Designing a nanobody against a YbjN domain-containing protein

A tryptophan sits on a strand of this YbjN domain-containing protein from Pseudomonadota, in a site that mixes hydrophobic and charged side chains. The binder is a nanobody. All structures and effects on binding here are computed estimates, untested by experiment.

Target: MNFHKGTGMLAQKYKYNPLDDVECMFANQTHTTERRNSNEIVVEVSGKWDNMLLFFAWEENMNCLHISCLLNLEPANVNLPSIFELLALLNEDLWVGYFSYWEEMKMPVFKHSLFIDPDEFNFSGKLQQVINIALTECERAYPIFHAVLKQNIAPRKALLPLTIM

Starting binder: QVQLVESGGGLVQAGGSLRLSCAASESISSLLFMGWFRQAPGPEREFVATILIFSGRTYYRNSVKGRFTISRDNAKNTVYLQMNNMKPEDTAVYYCAAIRSPTSNPRRRFDYWGQGTQVTVSS

Co-folded model of the target and the binder:
């Protein structure tokens, strides 16, 4: 079915929604996925350390896809200045996105926002790369956050390379 | 938009049990997290427990682990907090809270709050 401008009908009636691509990417049975509405998808992904919650929010008015990945750490009482120091140090090493701390839930979150050009070819390839980066960085950061949040280890010590263990 | 109504608060003896309920005005499946916060005189409002509505995974403040259990009933659009082995330090106003999306909320504040229900633990 293509639109009336000589290349097809109905194309003008179907707005591109990047969450349709996200839904397809997670269609396999290894993840628990829920399309919550036209603008939101949540995926629970099994990780090396624990489950992670991958959340997608489509902000149609801004053509902006918000991606976040919540680290499934149980909340603990912790020194907030140490957490903020860890965030500053950890984020220097990221290529894309950033870690933040959800103070109310006491939960680390990786965040990235991606502006969508409706005419862009191969957007799903770019989206897959960002998702892979988010999951990879969360897997790397989980033990570091655990050390600071649960074990009260100083951020600079928690960031020491694992190769000197 | 989403209204949350707490019930089940009251007075309980130390070591006793109490169950709080939070009824939502619409399907809780539209929410990401739903849970409980509490506020005693003086200190800030503190996290108690939340449940990820989508999967049922639960999160607890360390001081209540093993004593408190959060659960949901999607059919009744209700979340419960079962509080066992209660201690005087559990005395607070308990608030039901919910959030739809942590990504679109830059401060990650919970979007919806109930009126609160008083819980008092006597020694």
């Amino acid at each position: 079915m293509n639109f009336h401008k000589g290349t097809g009908m109905l194309a003008q009636k179907y707005k591109y929604n990047p969450l349709d691509d996200v839904e397809c990417m997670f269609a396999n049975q290894t993840h628990t996925t829920e399309r919550r509405n036209s603008n939101e998808i949540v995926v629970e992904v099994s990780g090396k350390w624990d489950n992670m919650l991958l959340f997608f929010a489509w902000e149609e008015n801004m053509n902006c896809l918000h991606i976040s990945c919540l680290l499934n750490l149980e909340p603990a009482n912790v020194n907030l200045p140490s957490i903020f120091e860890l965030l500053a140090l950890l984020n220097e090493d990221l290529w894309v996105g950033y870690f933040s701390y959800w103070e109310e839930m006491k939960m680390p979150v990786f965040k990235h926002s991606l502006f969508i050009d409706p005419d862009e070819f191969n957007f799903s390839g770019k989206l897959q790369q960002v998702i892979n980066i988010a999951l990879t960085e969360c897997e790397r950061a989980y033990p570091i956050f655990h050390a600071v949040l649960k074990q009260n280890i100083a951020p600079r010590k928690a960031l020491l390379p694992l190769t000197i263990m | 938009q989403v209204q949350l109504v707490e019930s089940g608060g009251g007075l309980v003896q130390a070591g006793g049990s109490l169950r709080l309920s939070c009824a939502a005005s619409e399907s809780i499946s539209s929410l990401l997290f739903m849970g409980w916060f509490r506020q005693a005189p003086g200190p800030e409002r503190e996290f108690v427990a939340t449940i990820l509505i989508f999967s049922g995974r639960t999160y607890y403040r360390n001081s209540v682990k093993g004593r408190f259990t959060i659960s949901r009933d999607n059919a009744k659009n209700t979340v419960y907090l079962q509080m066992n082995n209660m201690k005087p330090e559990d005395t607070a106003v308990y608030y039901c809270a919910a959030i739809r999306s942590p990504t679109s909320n830059p401060r990650r504040r919970f979007d919806y709050w109930g009126q609160g229900t008083q819980v008092t633990v006597s020694s």

Numbering is sequential along each chain, not an antibody scheme. Residues of the target are marked "target", and all others belong to the binder. Each variant is built on and compared with the incumbent, the best design so far, which is initially the starting binder.

1. Problem: In CDR1, L32 rests against target V42 and F55. In CDR3, S104 has no steady partner, while R108 lies against target W102 and V109, close to target K111. Is binding predicted to be better with L32D/S104R/R108G? Solution: Yes, far better, and this variant becomes the incumbent. D32 forms a salt bridge with target R36. R104 pairs with target E40 and E59 and hydrogen-bonds to the backbone of target W58. G108 keeps the backbone bond to target W102 without placing a positive charge near the lysine. Better charge matching probably explains the gain, though no mutation can be credited alone.

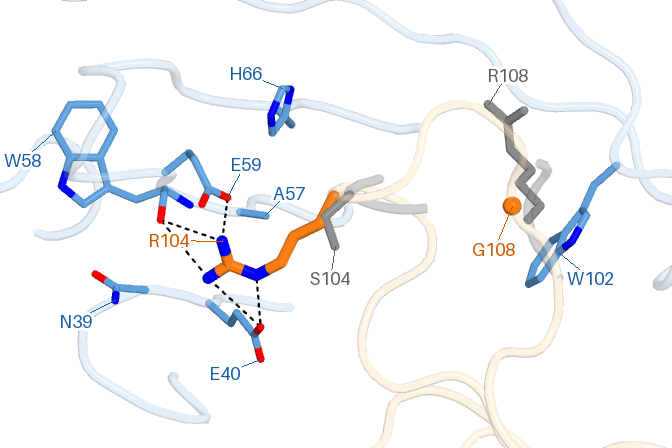
S104R and R108G with target E40, W58, E59 and W102, showing old side chains in gray, new ones in orange and target residues in blue. Dashes in these pictures mark polar contacts in a single prediction; only those that persist from model to model count as bonds in the text.

2. Problem: R57 in CDR2 forms a salt bridge with target D50, and the backbone of P106 in CDR3 bonds to target K111. Is R57D/P106Y predicted to strengthen or weaken binding? Solution: To weaken it greatly. D57 loses the bridge and sits near the like charge of target E44, while Y106 only grazes target S100 and K111. Repulsion in an acidic patch is a plausible cause, alongside the lost backbone bond.

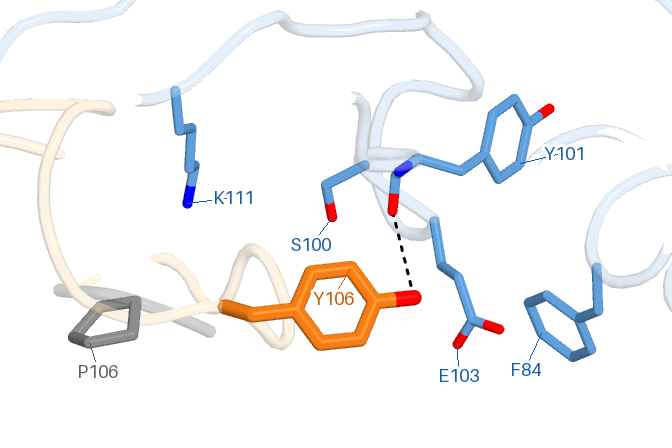
P106Y with target S100, Y101 and K111.

3. Problem: F54 in CDR2 covers target T32, T33, E34 and V42. In CDR3, P102 touches target W102, and F110 meets target E104 and M105. Which way does predicted binding move with F54Q/P102Y/F110G? Solution: Sharply downward. The model cannot place this binder reliably, so its contacts are unknown. Removing both phenylalanines may cost too much hydrophobic contact, but that is a guess.

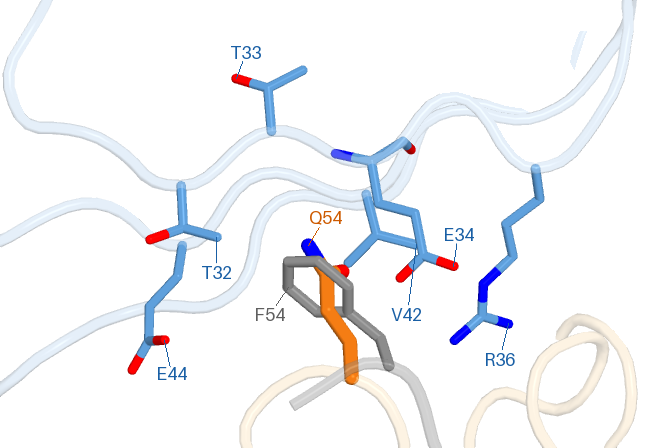
F54Q with target T32, T33, E34 and V42.

4. Problem: The backbone of G108 bonds to target W102, and F110 lies against target E104 and M105. Is it correct that G108H/F110N outperforms the incumbent in predicted binding? Solution: Incorrect; it is on par, and the incumbent stays. Neither new residue holds a steady contact. Gains elsewhere, such as F33 in CDR1 reaching target L53, may compensate, but other contacts vanish too, leaving the result largely unexplained.

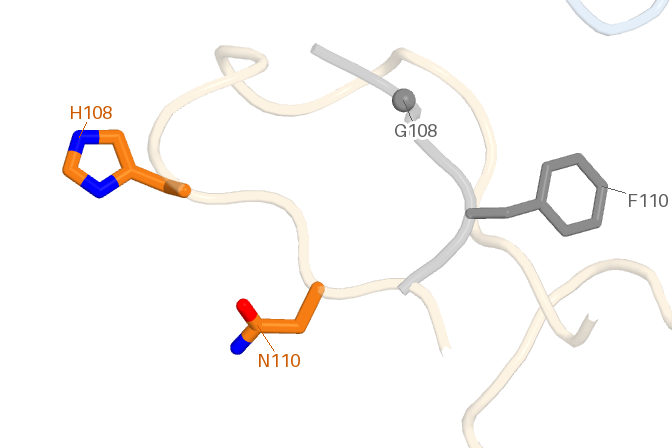
G108H and F110N, with the old binder overlaid on the new pose and no target residue near enough to draw.

5. Problem: F54 spans target T32, T33, E34 and V42, I99 in CDR3 touches target W102, and R104 bridges to target E40 and E59. What is the predicted impact of F54L/I99L/R104A on binding strength? Solution: It decreases greatly. L54 no longer reaches the threonines, and A104 merely brushes target A57, while L99 still meets the tryptophan. The lost salt bridges and smaller hydrophobic footprint are the likeliest causes.

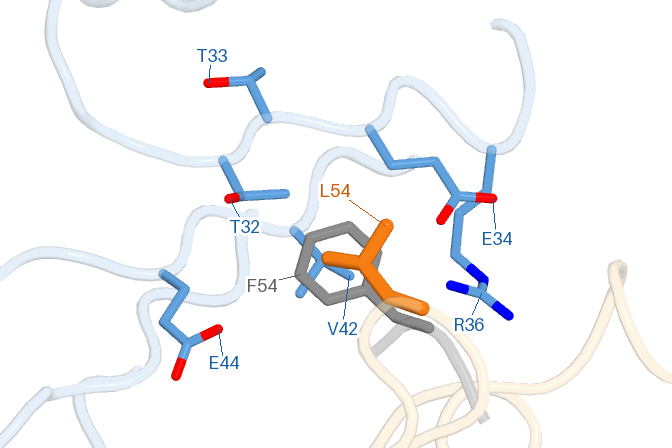
F54L with target T32, T33, E34 and V42.

6. Problem: P102 touches target W102, and its CDR3 neighbor T103 contacts target A57, H66 and I67 and hydrogen-bonds to target S68. Is P102F/T103A expected to bind worse? Solution: No, better, and it becomes the incumbent. F102 reaches target F55, S68, W102 and V109. A103 gives up the hydrogen bond but nestles against target F55, F56, A57 and H66. An aromatic ring beside a small residue probably fits this largely hydrophobic strand surface more closely.

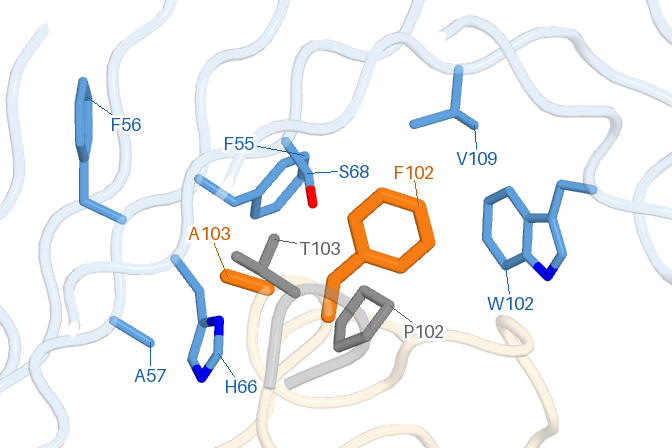
P102F and T103A with target F55, A57, H66, S68, W102 and V109.

7. Problem: L31 in CDR1 and R100 in CDR3 only graze target R36, and R107 in CDR3 skims target W102 and K111. Is binding predicted to be better with L31F/R100E/R107G? Solution: No, about the same, so the incumbent stays. F31 and E100 bond to target R36 through their backbones, G107 stays marginal, and D32 now lies near the like charge of target E40. Backbone bonds need no particular side chain, which may be why these swaps matter little.

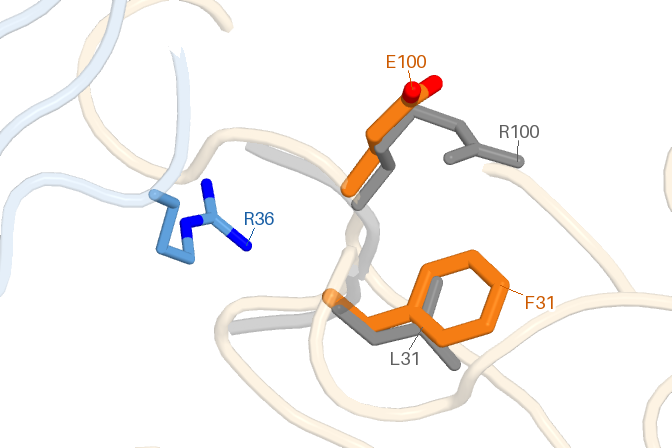
L31F and R100E with target R36.

8. Problem: R57 pairs with target D50, the backbone of P106 bonds to target K111, and R109 in CDR3 brushes target E104. Is R57Y/P106A/R109S predicted to strengthen or weaken binding? Solution: Neither; it stays about the same and is not kept. Y57 hydrogen-bonds to target E44 and N51 and leans on target L53 and N72, apparently making up for the salt bridge. A106 preserves the backbone bond, and S109 remains peripheral.

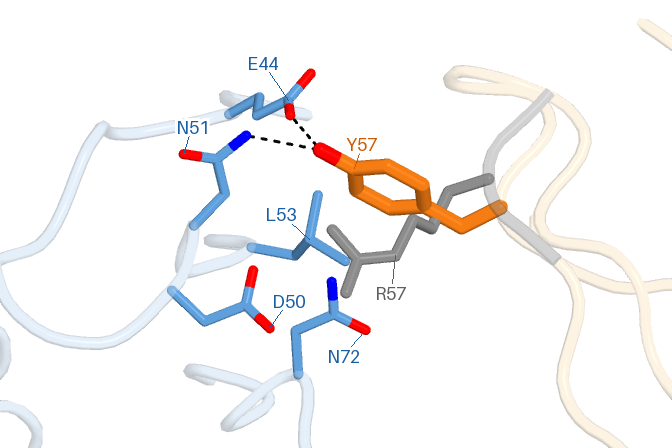
R57Y with target E44, D50, N51, L53 and N72.

9. Problem: In CDR1, the backbone of S30 bonds to target R36, which L31 grazes. F110 rests against target W102 and M105. Which way does predicted binding move with S30D/L31E/F110R? Solution: Steeply downward. E31 takes over the backbone bond from position 30, R110 finds no steady partner, and R104 loses its hold on target E40, A57 and W58. Extra acids near target E40 may disturb this region, and the lost ring may add to the cost.

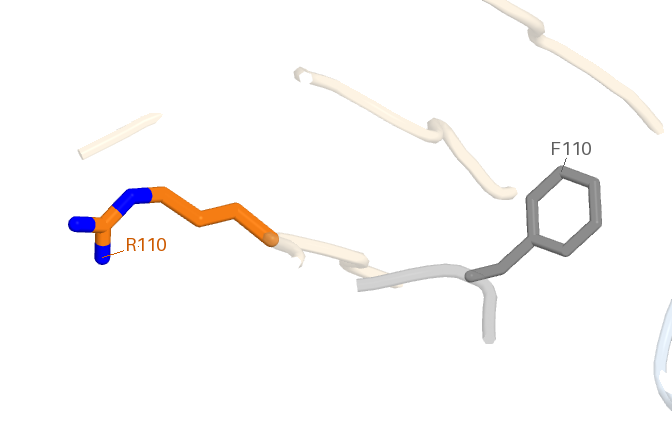
F110R, with the old binder overlaid on the new pose and no target residue near enough to draw.

10. Problem: F54 covers target T32, T33, E34 and V42, and F110 contacts target W102 and M105. Is it correct that F54G/F110V outperforms the incumbent in predicted binding? Solution: Incorrect; it underperforms. G54 hardly reaches target E34, and V110 retains only a backbone bond to target E104. Since variant 4 tolerates losing F110, the missing F54 ring is the stronger suspect.

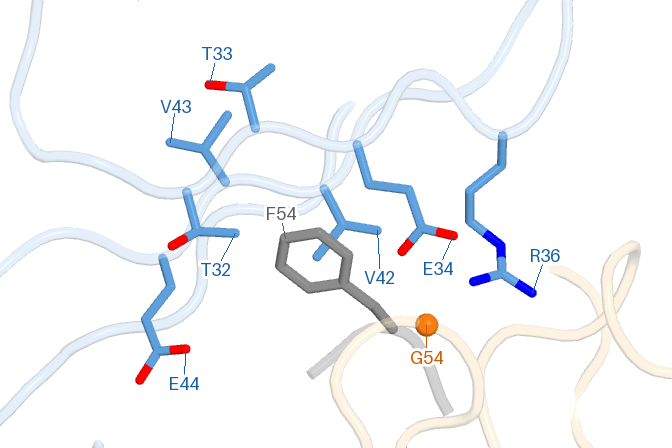
F54G with target T32, T33, E34 and V42.

11. Problem: L31 skims target R36, while Y59 in CDR2 hydrogen-bonds to target N72 and lies against target M105 and M107. What is the predicted impact of L31M/Y59A on binding strength? Solution: It decreases. M31 is as marginal as the leucine, and A59 touches only target M105. The loss probably comes from removing tyrosine, whose hydroxyl suits the asparagine and whose ring suits the methionines.

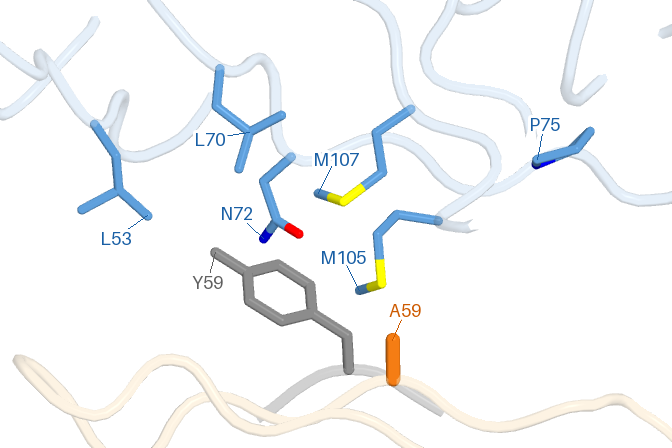
Y59A with target N72, M105 and M107.

12. Problem: D32 forms a salt bridge with target R36 and touches target F55, while S55 in CDR2 brushes target E44. Is D32I/S55G expected to bind worse? Solution: Yes, worse. I32 touches the same residues but cannot pair with the arginine, and G55 has no steady contact. Losing the polar partner for target R36 is the likelier cause, though glycine may also loosen CDR2.

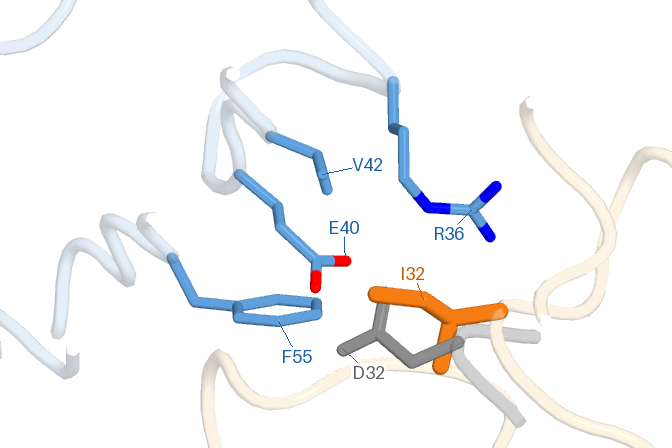
D32I with target R36 and F55.

13. Problem: S29 in CDR1 grazes target E34 and R36, Y59 engages target N72, M105 and M107, and R109 skims target E104. Is binding predicted to be better with S29P/Y59R/R109L? Solution: No, worse. P29 gains a backbone bond to target R36, and L109 stays marginal. R59 reaches target E74 and keeps the methionine contacts, but both it and R57 lose target N72, which plausibly accounts for the decline.

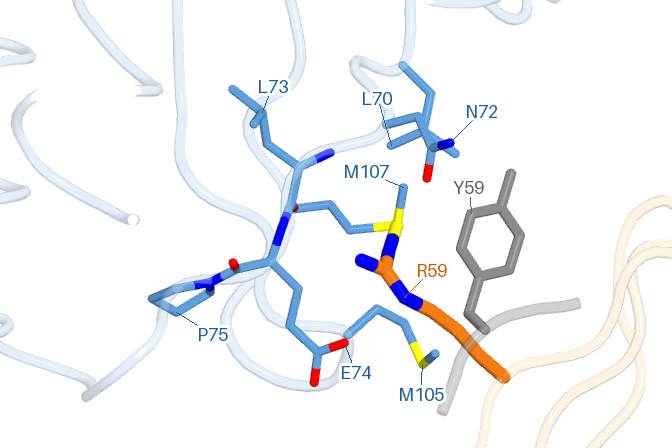
Y59R with target N72, E74, M105 and M107.

14. Problem: L31 and R100 each make only glancing contact with target R36. Is L31F/R100E predicted to strengthen or weaken binding? Solution: Neither; it stays about the same, and the incumbent remains. The backbone bonds to target R36 return, as does the proximity of D32 to target E40. This is variant 7 without R107G, so that mutation appears to make little difference.

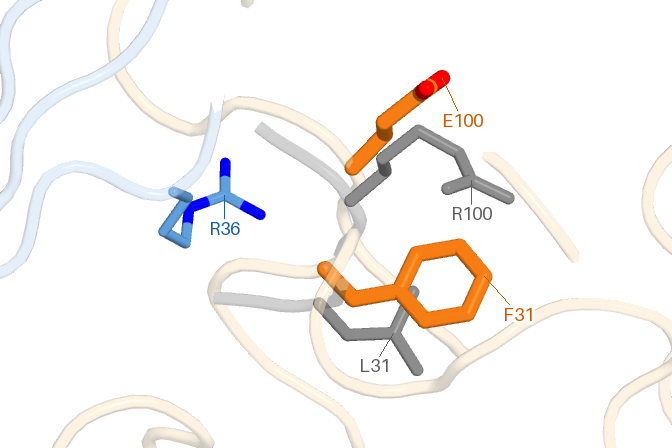
L31F and R100E with target R36.

15. Problem: S30 bonds to target R36 through its backbone, D32 pairs with the same arginine, and S55 brushes target E44. Which way does predicted binding move with S30T/D32H/S55T? Solution: It stays about flat, and the mutations are not kept. T30 preserves the backbone bond, and T55 settles against target E44. H32 hydrogen-bonds to target R36 and contacts target V42 and F55, suggesting that a polar ring can stand in for the acid.

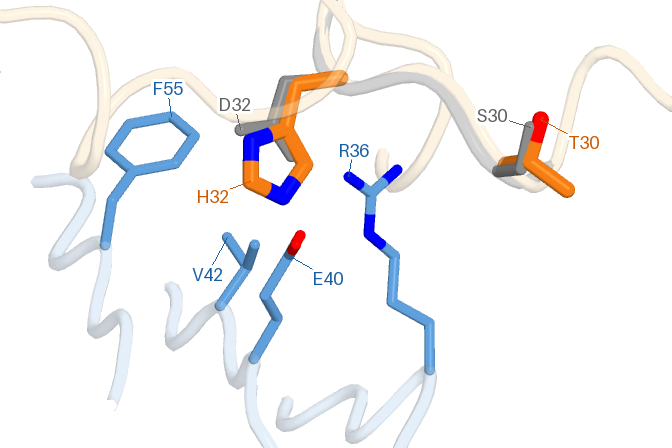
S30T and D32H with target R36, V42 and F55.

16. Problem: Y59 engages target N72, M105 and M107, F102 sits among target F55, S68, W102 and V109, and F110 meets target W102 and M105. Is it correct that Y59Q/F102R/F110M outperforms the incumbent in predicted binding? Solution: Incorrect; it underperforms by a wide margin. Q59 touches only target E74, and M110 makes little contact. R102 retains much of the packing but brings positive charge near target K111. Repulsion and the lost rings may all contribute.

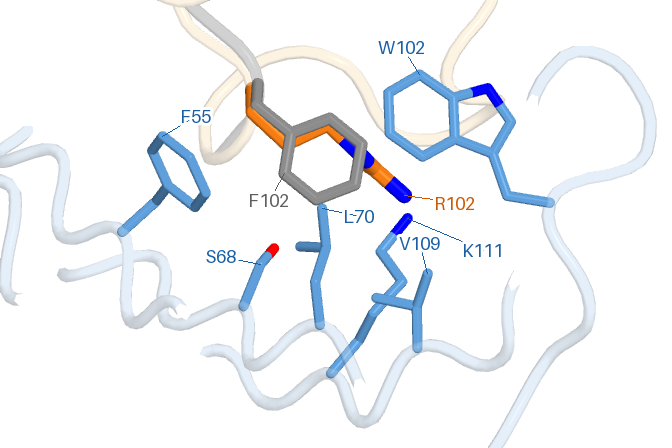
F102R with target F55, W102, V109 and K111.

17. Problem: Y59 hydrogen-bonds to target N72, and F110 rests against target W102 and M105, its backbone bonded to target E104. What is the predicted impact of Y59K/F110E on binding strength? Solution: It decreases. K59 gains a salt bridge with target E74 but loses target N72, and E110 faces the like charge of target E104. The new bridge apparently cannot offset these costs.

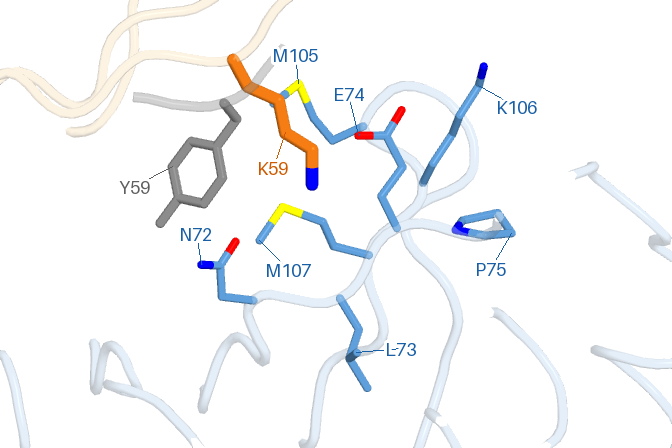
Y59K with target N72, E74, M105 and M107.

18. Problem: D32 pairs with target R36, I99 touches target W102, and S101 in CDR3 grazes target E40 and A57. Is D32L/I99L/S101P expected to bind worse? Solution: Yes, far worse. L32 loses the salt bridge, while L99 keeps its contact. P101 presses against target R36, E40 and F55, and both L52 in CDR2 and F102 lose target F55. The missing bridge and a proline-induced loop shift are plausible causes.

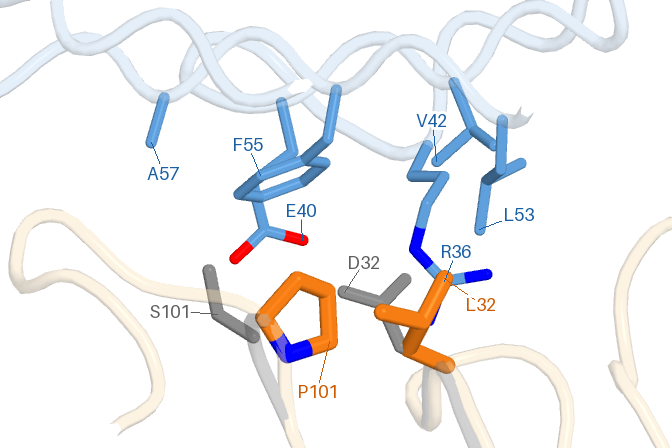
D32L and S101P with target R36, E40, V42 and F55.

The best design overall is variant 6, which carries L32D/P102F/T103A/S104R/R108G. It has a confidently modeled interface and is predicted to bind far better than the starting binder.

Final binder: QVQLVESGGGLVQAGGSLRLSCAASESISSLDFMGWFRQAPGPEREFVATILIFSGRTYYRNSVKGRFTISRDNAKNTVYLQMNNMKPEDTAVYYCAAIRSFARNPRGRFDYWGQGTQVTVSS

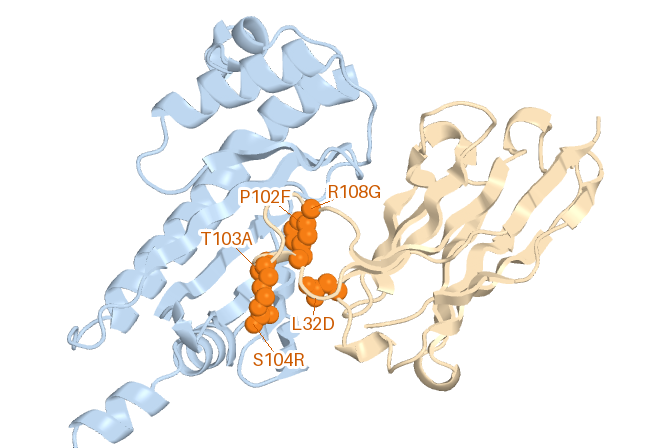
The final complex, with the target in pale blue, the binder in pale orange and side chains that differ from the start as orange spheres.

What does this target want? The predictions favor hydrophobic cover over target F55 and W102, supplied by F102 with a small A103 beside it and supported by F33, L52 and I99. They also favor phenylalanine at 54, over target T32 to E34 and V42, and tyrosine at 59, joining target N72 to the nearby methionines. F110 adds packing, although one variant does as well without it.

Around that core, the predictions favor matched polar partners: aspartate or histidine at 32 for target R36, arginine at 104 for target E40 and E59, and arginine or tyrosine at 57 near target E44 and D50. Glycine serves at 108, and positions 31, 100 and 107 appear tolerant.

They disfavor aliphatic residues at 32, smaller residues at 54, replacing Y59, positive charge near target K111, and acids at 57, at 110 or clustered in CDR1. Because every variant combines mutations, these preferences are inferences from recurring patterns.